Side-chain replacements in an antibody Fv against a NifU domain protein

The starting design was an antibody Fv, a heavy chain (HC) variable domain paired with a light chain (LC) one, modelled against a largely helical face of a NIF system FeS cluster assembly NifU C-terminal domain-containing protein. Every structure and outcome here came from computational prediction, and none from an assay.

Target sequence: MKERVQEVLDRIRPALQADGGDVELVDIEGGVVKVRLVGACAGCPMSQLTLTNGVERVLKEQIPEVDRVEAV

Starting design: VH: QVQLVQSGAEVKKPGASVKVSCKASGYTSEDYYINWMRQAPGQGLEWMGWIFIRGGETTYADKFQGRVTFTLDTSISTAYMELSRLRSDDTAVYYCARHEALLNFGDLRYWGQGTLVTVSS VL: DVVMTQSPLSLPVTLGQPASISCRSSQSPLDSKGSIDLHWYLQKPGQSPQLLIYLDSFRASGVPDRFSGSGSGTDFTLKISRVEAEDVGVYYCMQYVQGITTFGQGTKLEIK

Predicted starting complex, target first:
Amino acid sequence: MKERVQEVLDRIRPALQADGGDVELVDIEGGVVKVRLVGACAGCPMSQLTLTNGVERVLKEQIPEVDRVEAV
Amino acid sequence: QVQLVQSGAEVKKPGASVKVSCKASGYTSEDYYINWMRQAPGQGLEWMGWIFIRGGETTYADKFQGRVTFTLDTSISTAYMELSRLRSDDTAVYYCARHEALLNFGDLRYWGQGTLVTVSS
Amino acid sequence: DVVMTQSPLSLPVTLGQPASISCRSSQSPLDSKGSIDLHWYLQKPGQSPQLLIYLDSFRASGVPDRFSGSGSGTDFTLKISRVEAEDVGVYYCMQYVQGITTFGQGTKLEIK
């Protein structure tokens, strides 16, 4: 599961990096994927919750075993 | 669920303007774009531009620059597309569709039902 | 300006057989950071378009796994492994580059 999660995250990182942000995989515990939002994404006008929900939407859509995504 | 509901069909004469509405509902932030497309009878999809809901900034496709205007009424979660100086070849179904700003891939996930605009003399 | 060219424009297929639709762009959809913002839509008769595939190869929710996308550079392909009656409609590829959206001309899939 970790390799699949990293592959999906790598496909979406360019969109975040274009705006000066990024996302890092921190840990996977059962169905919970823990990420760190960095750079402009951490301080952008969008809320942390909204951005985490966007990453979660893609991960759950591509990897059925993912239950939720948490920002750390 | 996110839903986009458009205003009803319109019949217009050449030279007039038309204003189509697109009302968003469901759990949603303002971090998204409303795109406008049209589809003439028997033809493919044609992108007209977008409006960013949170900021109100717009981008218009070159073909429509100077004739189309996108506006918002955020108090009722509604985006508008106004096309002026209508011609018979503006007869089409007009669609609104949403893509997300957070993961700004441009993938149009939610579409309105379409609004037929008929331009005839 | 980006031009998206689909092939074929008309695609009659026997039920249960595979189908393949090609999309060529005059400009790579790969942005400066490596995102492939190329997407596929199906418009069933009398309906609004619906998202099938995003970022070249990701299936949208509810899309059966008989649909797959692949490609590189400027050449992209949508495949249907076994065509079903519900797959009838017009398929569009679409590219998003620097805030600009461009659709292909559409490919009409019909059961013969």

Numbering is sequential along each chain. From CDR-H3, HC L102, L103 and F105 lay against a mostly nonpolar patch that included target I12, A15, L16, T50 and G54, while HC R109 formed a salt bridge with target E61. CDR-L1 rested on target P14 and Q17. CDR-L2 and the framework residue LC Y54 made hydrogen bonds to target R11, E61 and Q62. A script chose the replacements, making each on the current lead, the best design up to that point.

The first mutant changed L to Y at HC position 103, where leucine lay against target L16 and G54. Edited this way, the binder was predicted to bind far less strongly. No reliable pose emerged. Glycine lets a neighbouring side chain come very close to a helix, and the long, rigid tyrosine probably did not fit the space that leucine had occupied.

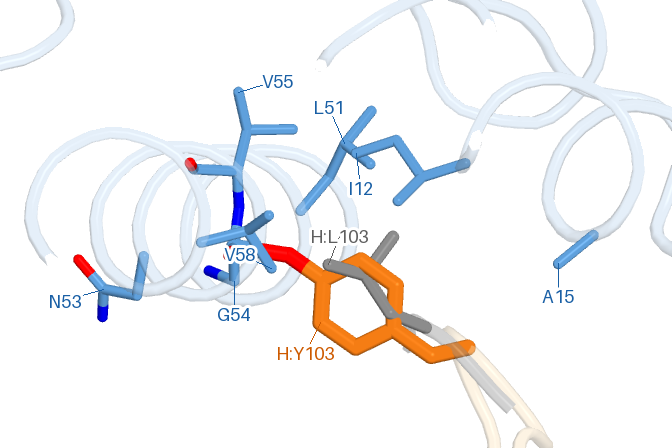
L to Y at HC position 103, with the old side chain in gray, the new one in orange, and target residues including L16, G54 and V55 in blue. In every panel, a dashed line is a polar contact in that particular model; the text counts only contacts that most of the models share.

Next came S to N at HC position 29, a CDR-H1 serine with no consistent contact with the target. In the prediction, this replacement made the Fv bind about the same. Asparagine found no partner either, as might be expected when one small polar residue replaces another outside the interface.

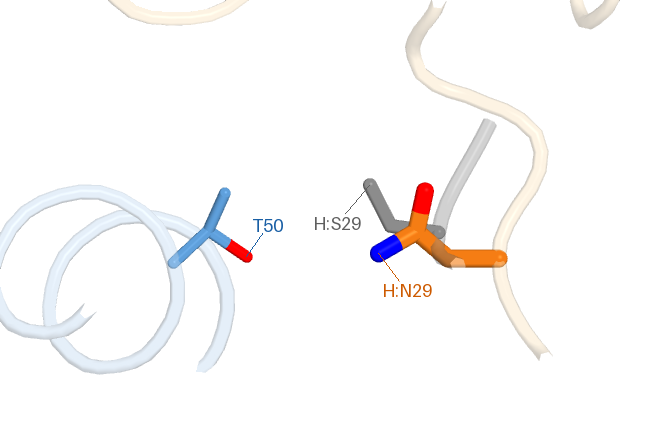
S to N at HC position 29, shown with target T50.

In CDR-L2, F to Q at LC position 58 replaced a ring that nestled among target V8, R11, V58 and Q62. This mutant's predicted engagement with the target faded sharply, and it could not be placed with confidence. The ring had covered two valines and parts of two long polar side chains, a surface that a smaller, polar glutamine presumably could not bury as well.

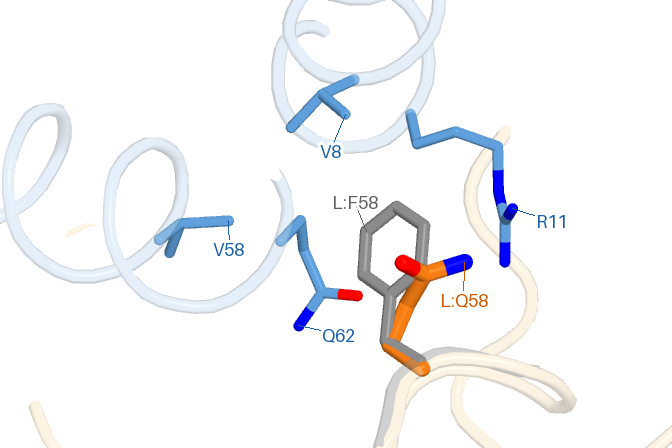
F to Q at LC position 58, overlaid on the earlier design's pose, with target V8, R11, V58 and Q62.

One residue along, R to S at LC position 59 altered an arginine whose backbone was hydrogen-bonded to target Q62. The modelled complex was about as tight as with the current lead. Serine kept the same bond, which suggested that the main chain did the work here and the long charged side chain was dispensable.

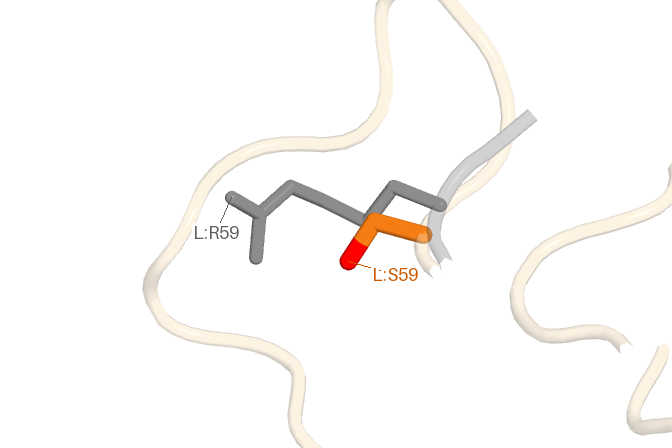
R to S at LC position 59.

Another mutant carried L to Q at HC position 103, again replacing the leucine that touched target L16 and G54. With this replacement, the binder was expected to bind much less strongly, and its position on the target was uncertain. Glutamine is close to leucine in size, so bulk alone could not explain both this result and the tyrosine one. The site seemed to need a side chain that was both compact and nonpolar.

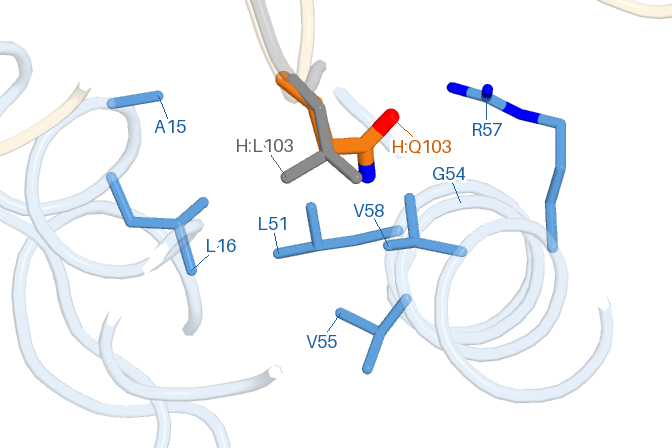
L to Q at HC position 103, overlaid on the earlier design's pose, with target L16, G54 and V55.

In CDR-L1, S to P at LC position 35 replaced a serine resting on target P14. This made the Fv bind better in the prediction, and the mutant became the current lead. Proline kept the contact with target P14, and elsewhere HC L103 now reached target V55. A proline ring offers a nonpolar face and restricts the backbone, so it may have steadied the loop and let the Fv settle more snugly.

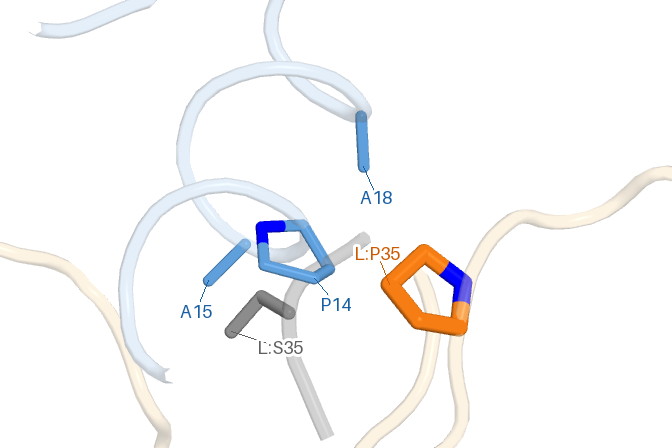
S to P at LC position 35, with the previous binder overlaid on the mutant's pose, beside target P14, A15 and A18.

With that proline in place, L to A at HC position 102 shortened a CDR-H3 residue. In the current lead, this leucine touched target T50 and made a backbone hydrogen bond to target R57. The mutant's computed engagement intensified greatly, and it took over as the current lead. Alanine still touched target T50, but the hydrogen bond was no longer seen, so the contacts did not explain the gain.

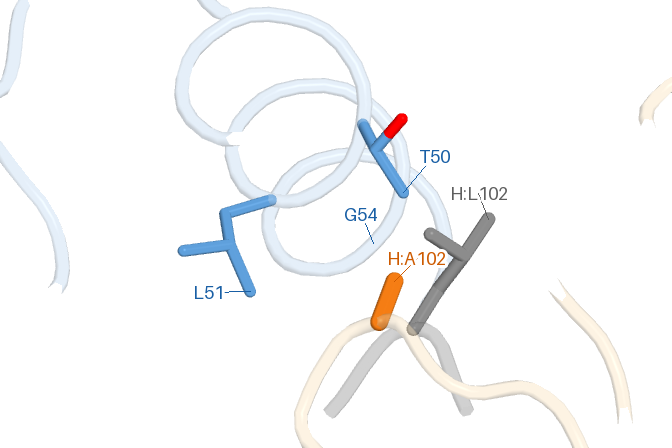
L to A at HC position 102, near target T50, L51 and G54.

Back in CDR-L1, D to I at LC position 37 replaced an aspartate that only grazed target A15. The resulting complex was predicted to be about as tight as with the current lead, which stayed in place. Isoleucine made fuller contact with target A15, while LC F58 lost its contact with target V58. The gain in one place may have been offset by the loss in the other.

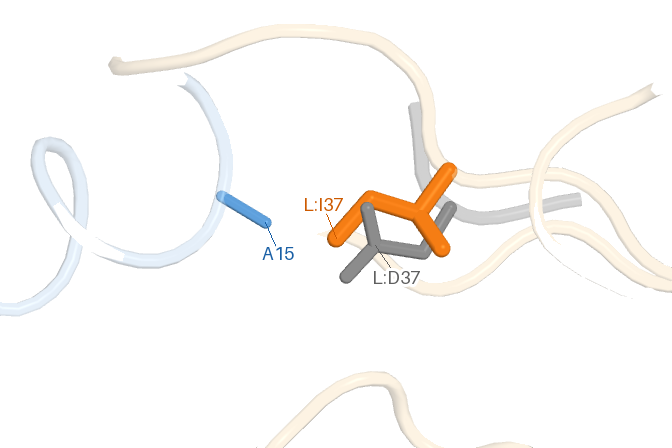
D to I at LC position 37, beside target A15.

The framework replacement Y to E at LC position 54 removed a tyrosine that lay against target V58 and E61 and hydrogen-bonded to target E61 and Q62. So edited, the binder was predicted to bind far less strongly. Glutamate formed a salt bridge with target R57, but it also sat near the negative charge of target E61, and LC S61 lost a hydrogen bond to that residue. One new ion pair apparently could not make up for the repulsion and the missing tyrosine contacts.

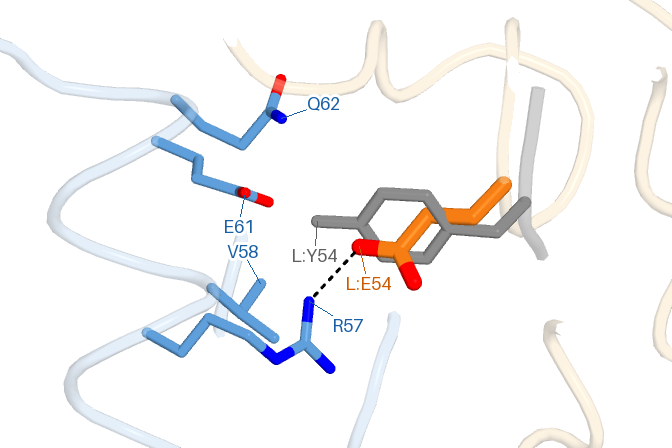
Y to E at LC position 54, with target R57, V58, E61 and Q62.

R to K at LC position 59 exchanged one positive side chain for another at the residue whose backbone bonded to target Q62. The replacement left modelled binding essentially unchanged. The backbone bond persisted, although LC S61 no longer packed against target E61. Arginine, serine and lysine had all served about equally, consistent with a contact that depended little on the side chain.

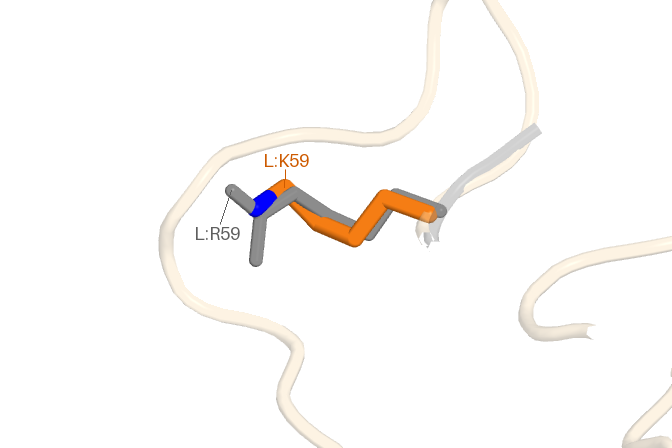
R to K at LC position 59.

A to I at HC position 102 put a branched side chain in place of the alanine touching target T50. Predicted engagement remained steady, and the current lead kept alanine. Isoleucine touched target T50 and L51 and made a backbone hydrogen bond to target R57, while HC F105 gained contact with target V58. These additions brought no clear benefit. Since isoleucine is as large as leucine, alanine's earlier advantage was probably more than a matter of size, and leucine's particular shape may have suited the loop poorly.

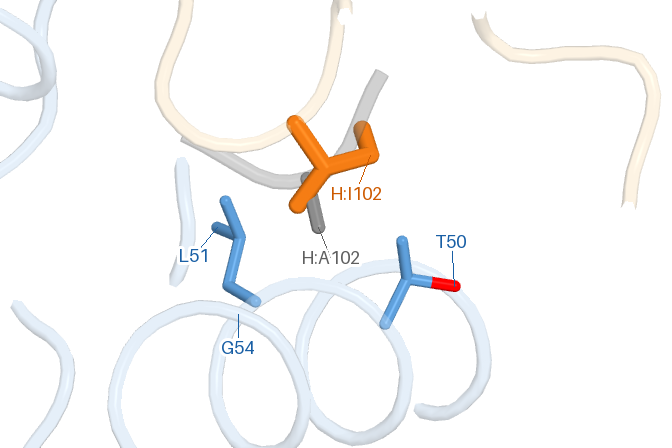
A to I at HC position 102, near target T50, L51 and G54.

P to L at LC position 35 replaced the proline lying on target P14. The computed complex was no tighter or looser to speak of, so proline stayed. Leucine covered target P14 and A15, and HC F105 again reached target V58. That a flexible leucine matched proline suggested that nonpolar surface, more than stiffness, had set proline apart from serine.

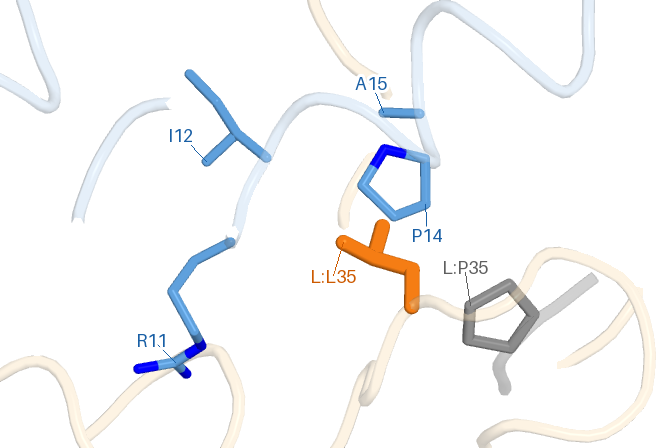
P to L at LC position 35, with target R11, I12, P14 and A15.

F to E at LC position 58 put an acid where the ring met target V8, R11, V58 and Q62. With this replacement, the binder was expected to bind far less strongly. It adopted a different pose, in which the glutamate touched and hydrogen-bonded to target S47 and T50. Together with the glutamine result, this implied that the original pose relied on nonpolar packing here, even with the positive target R11 close by.

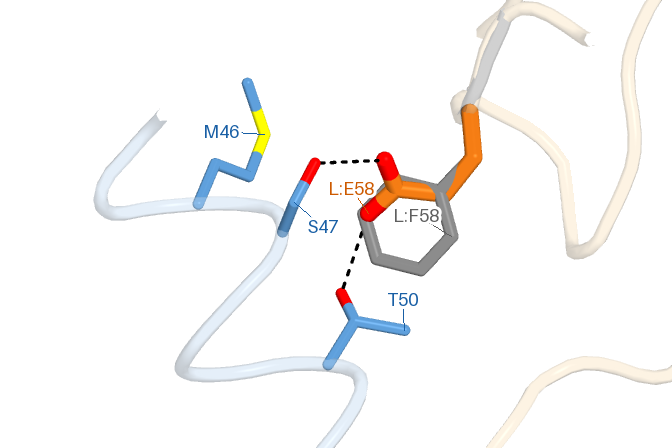
F to E at LC position 58, with the previous binder overlaid on the mutant's pose, beside target M46, S47 and T50.

In CDR-H3, F to P at HC position 105 replaced the ring covering target I12 and A15. This made the Fv bind much worse in the prediction. Proline held no lasting contact with the target. It probably lacked the reach to cover that nonpolar patch, and its constrained backbone may also have distorted the loop.

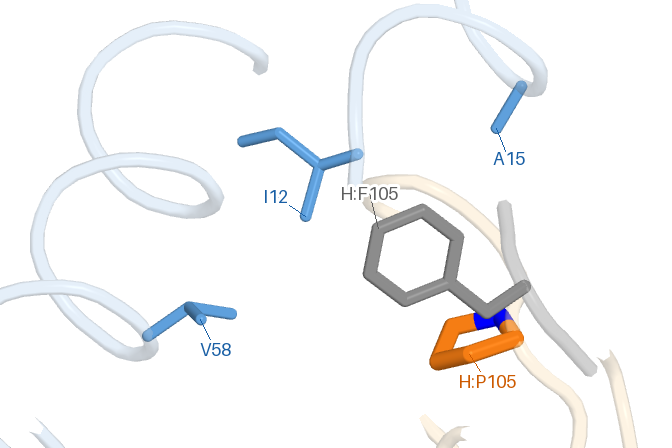
F to P at HC position 105, with target I12, A15 and V58.

In the same loop, E to D at HC position 100 shortened a glutamate that just brushed target R57. The mutant's modelled engagement held about level, and it was not carried forward. Aspartate formed a salt bridge with target R57, and HC R109 now lay against that same arginine. Surface salt bridges often yield little because water competes for the charges, and the closeness of two arginines may have cancelled any benefit.

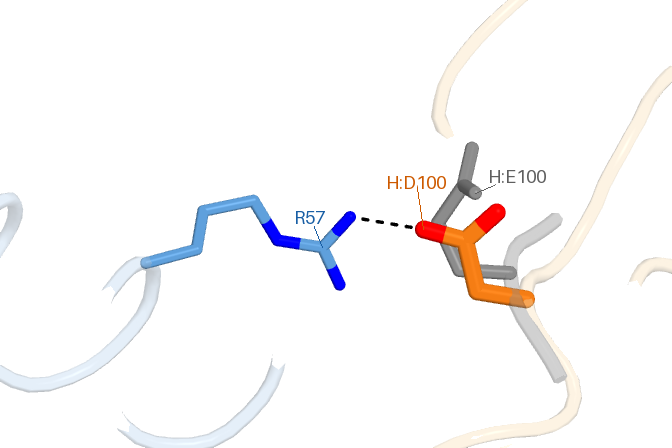
E to D at HC position 100, beside target R57.

Y to Q at LC position 54 put a neutral amide in place of the tyrosine that contacted target V58, E61 and Q62. The predicted complex was far looser than with the current lead, and no dependable pose was found. Because glutamine carries no charge, repulsion was unlikely to be the whole story for glutamate at this position. Both mutants lacked tyrosine's pairing of a broad ring with a hydrogen-bonding tip.

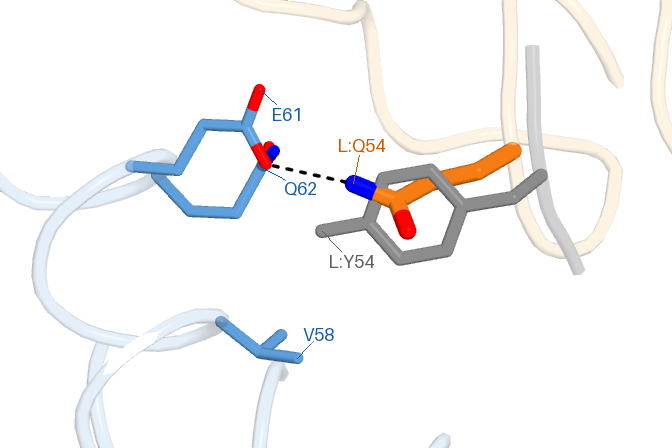
Y to Q at LC position 54, with target V58, E61 and Q62.

D to F at LC position 37 brought an aromatic ring to the spot where aspartate lightly touched target A15. Edited this way, the binder was predicted to bind more strongly, and it became the current lead. Phenylalanine lay across target P14 and A15, while HC L103 gained contact with target I12 and LC P35 with target A18. Isoleucine had also removed the charge without a clear gain, so the ring's reach and flat face were the likelier cause.

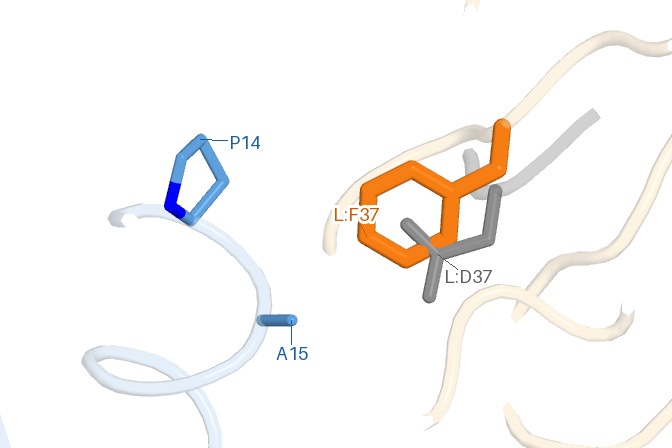
D to F at LC position 37, beside target P14 and A15.

In CDR-H1, D to P at HC position 31 replaced an aspartate resting against target T50. The replacement made no real difference to computed binding and was not kept. Proline held the same contact, and HC E30 gained a hydrogen bond to target N53. This part of the interface seemed able to accept quite different side chains.

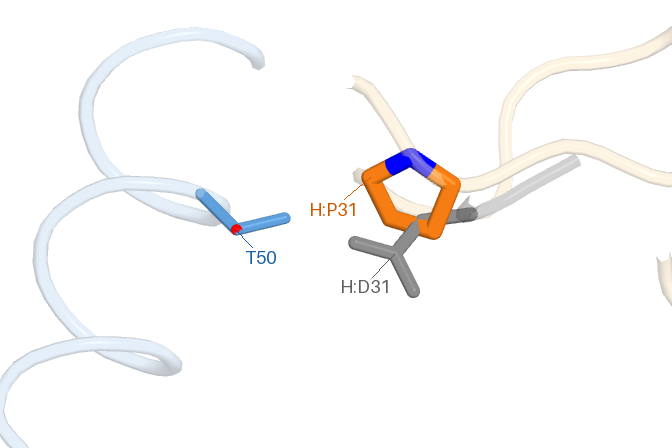
D to P at HC position 31, beside target T50.

The best design overall carried three replacements: S to P at LC position 35, L to A at HC position 102, and D to F at LC position 37. It was predicted to bind far better than the starting design, and its interface was modelled with confidence. In that model, HC A102 touched target T50 and L51 and made the backbone hydrogen bond to target R57.

Final design: VH: QVQLVQSGAEVKKPGASVKVSCKASGYTSEDYYINWMRQAPGQGLEWMGWIFIRGGETTYADKFQGRVTFTLDTSISTAYMELSRLRSDDTAVYYCARHEAALNFGDLRYWGQGTLVTVSS VL: DVVMTQSPLSLPVTLGQPASISCRSSQSPLDSKGPIFLHWYLQKPGQSPQLLIYLDSFRASGVPDRFSGSGSGTDFTLKISRVEAEDVGVYYCMQYVQGITTFGQGTKLEIK

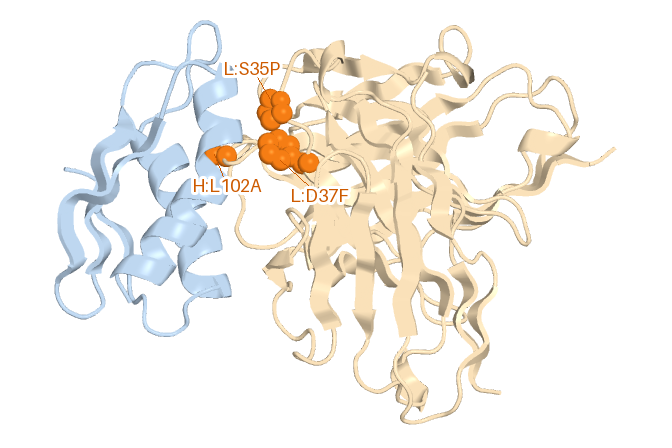
The whole final complex, with the target in pale blue, the binder in pale orange, and side chains that differ from the start as orange spheres.

Taken together, the predictions favored a binder built on four anchors. These were a compact nonpolar leucine at HC 103 against target I12, L16, G54 and V55; a phenylalanine at HC 105 over target I12 and A15; another at LC 58 among target V8, R11, V58 and Q62; and a tyrosine at LC 54, able both to pack and to hydrogen-bond around target E61 and Q62. Around those anchors, they favored nonpolar cover for target P14 and A15, with proline or leucine at LC 35 and an aromatic ring at LC 37, and they preferred alanine or isoleucine to leucine at HC 102.

HC 29, HC 31, HC 100 and LC 59 tolerated the replacements tried, and an extra salt bridge or hydrogen bond was not enough to improve predicted binding. The changes to avoid, by these predictions, were glutamine or glutamate in place of the rings at LC 54 and LC 58, a polar or oversized side chain at HC 103, and proline at HC 105.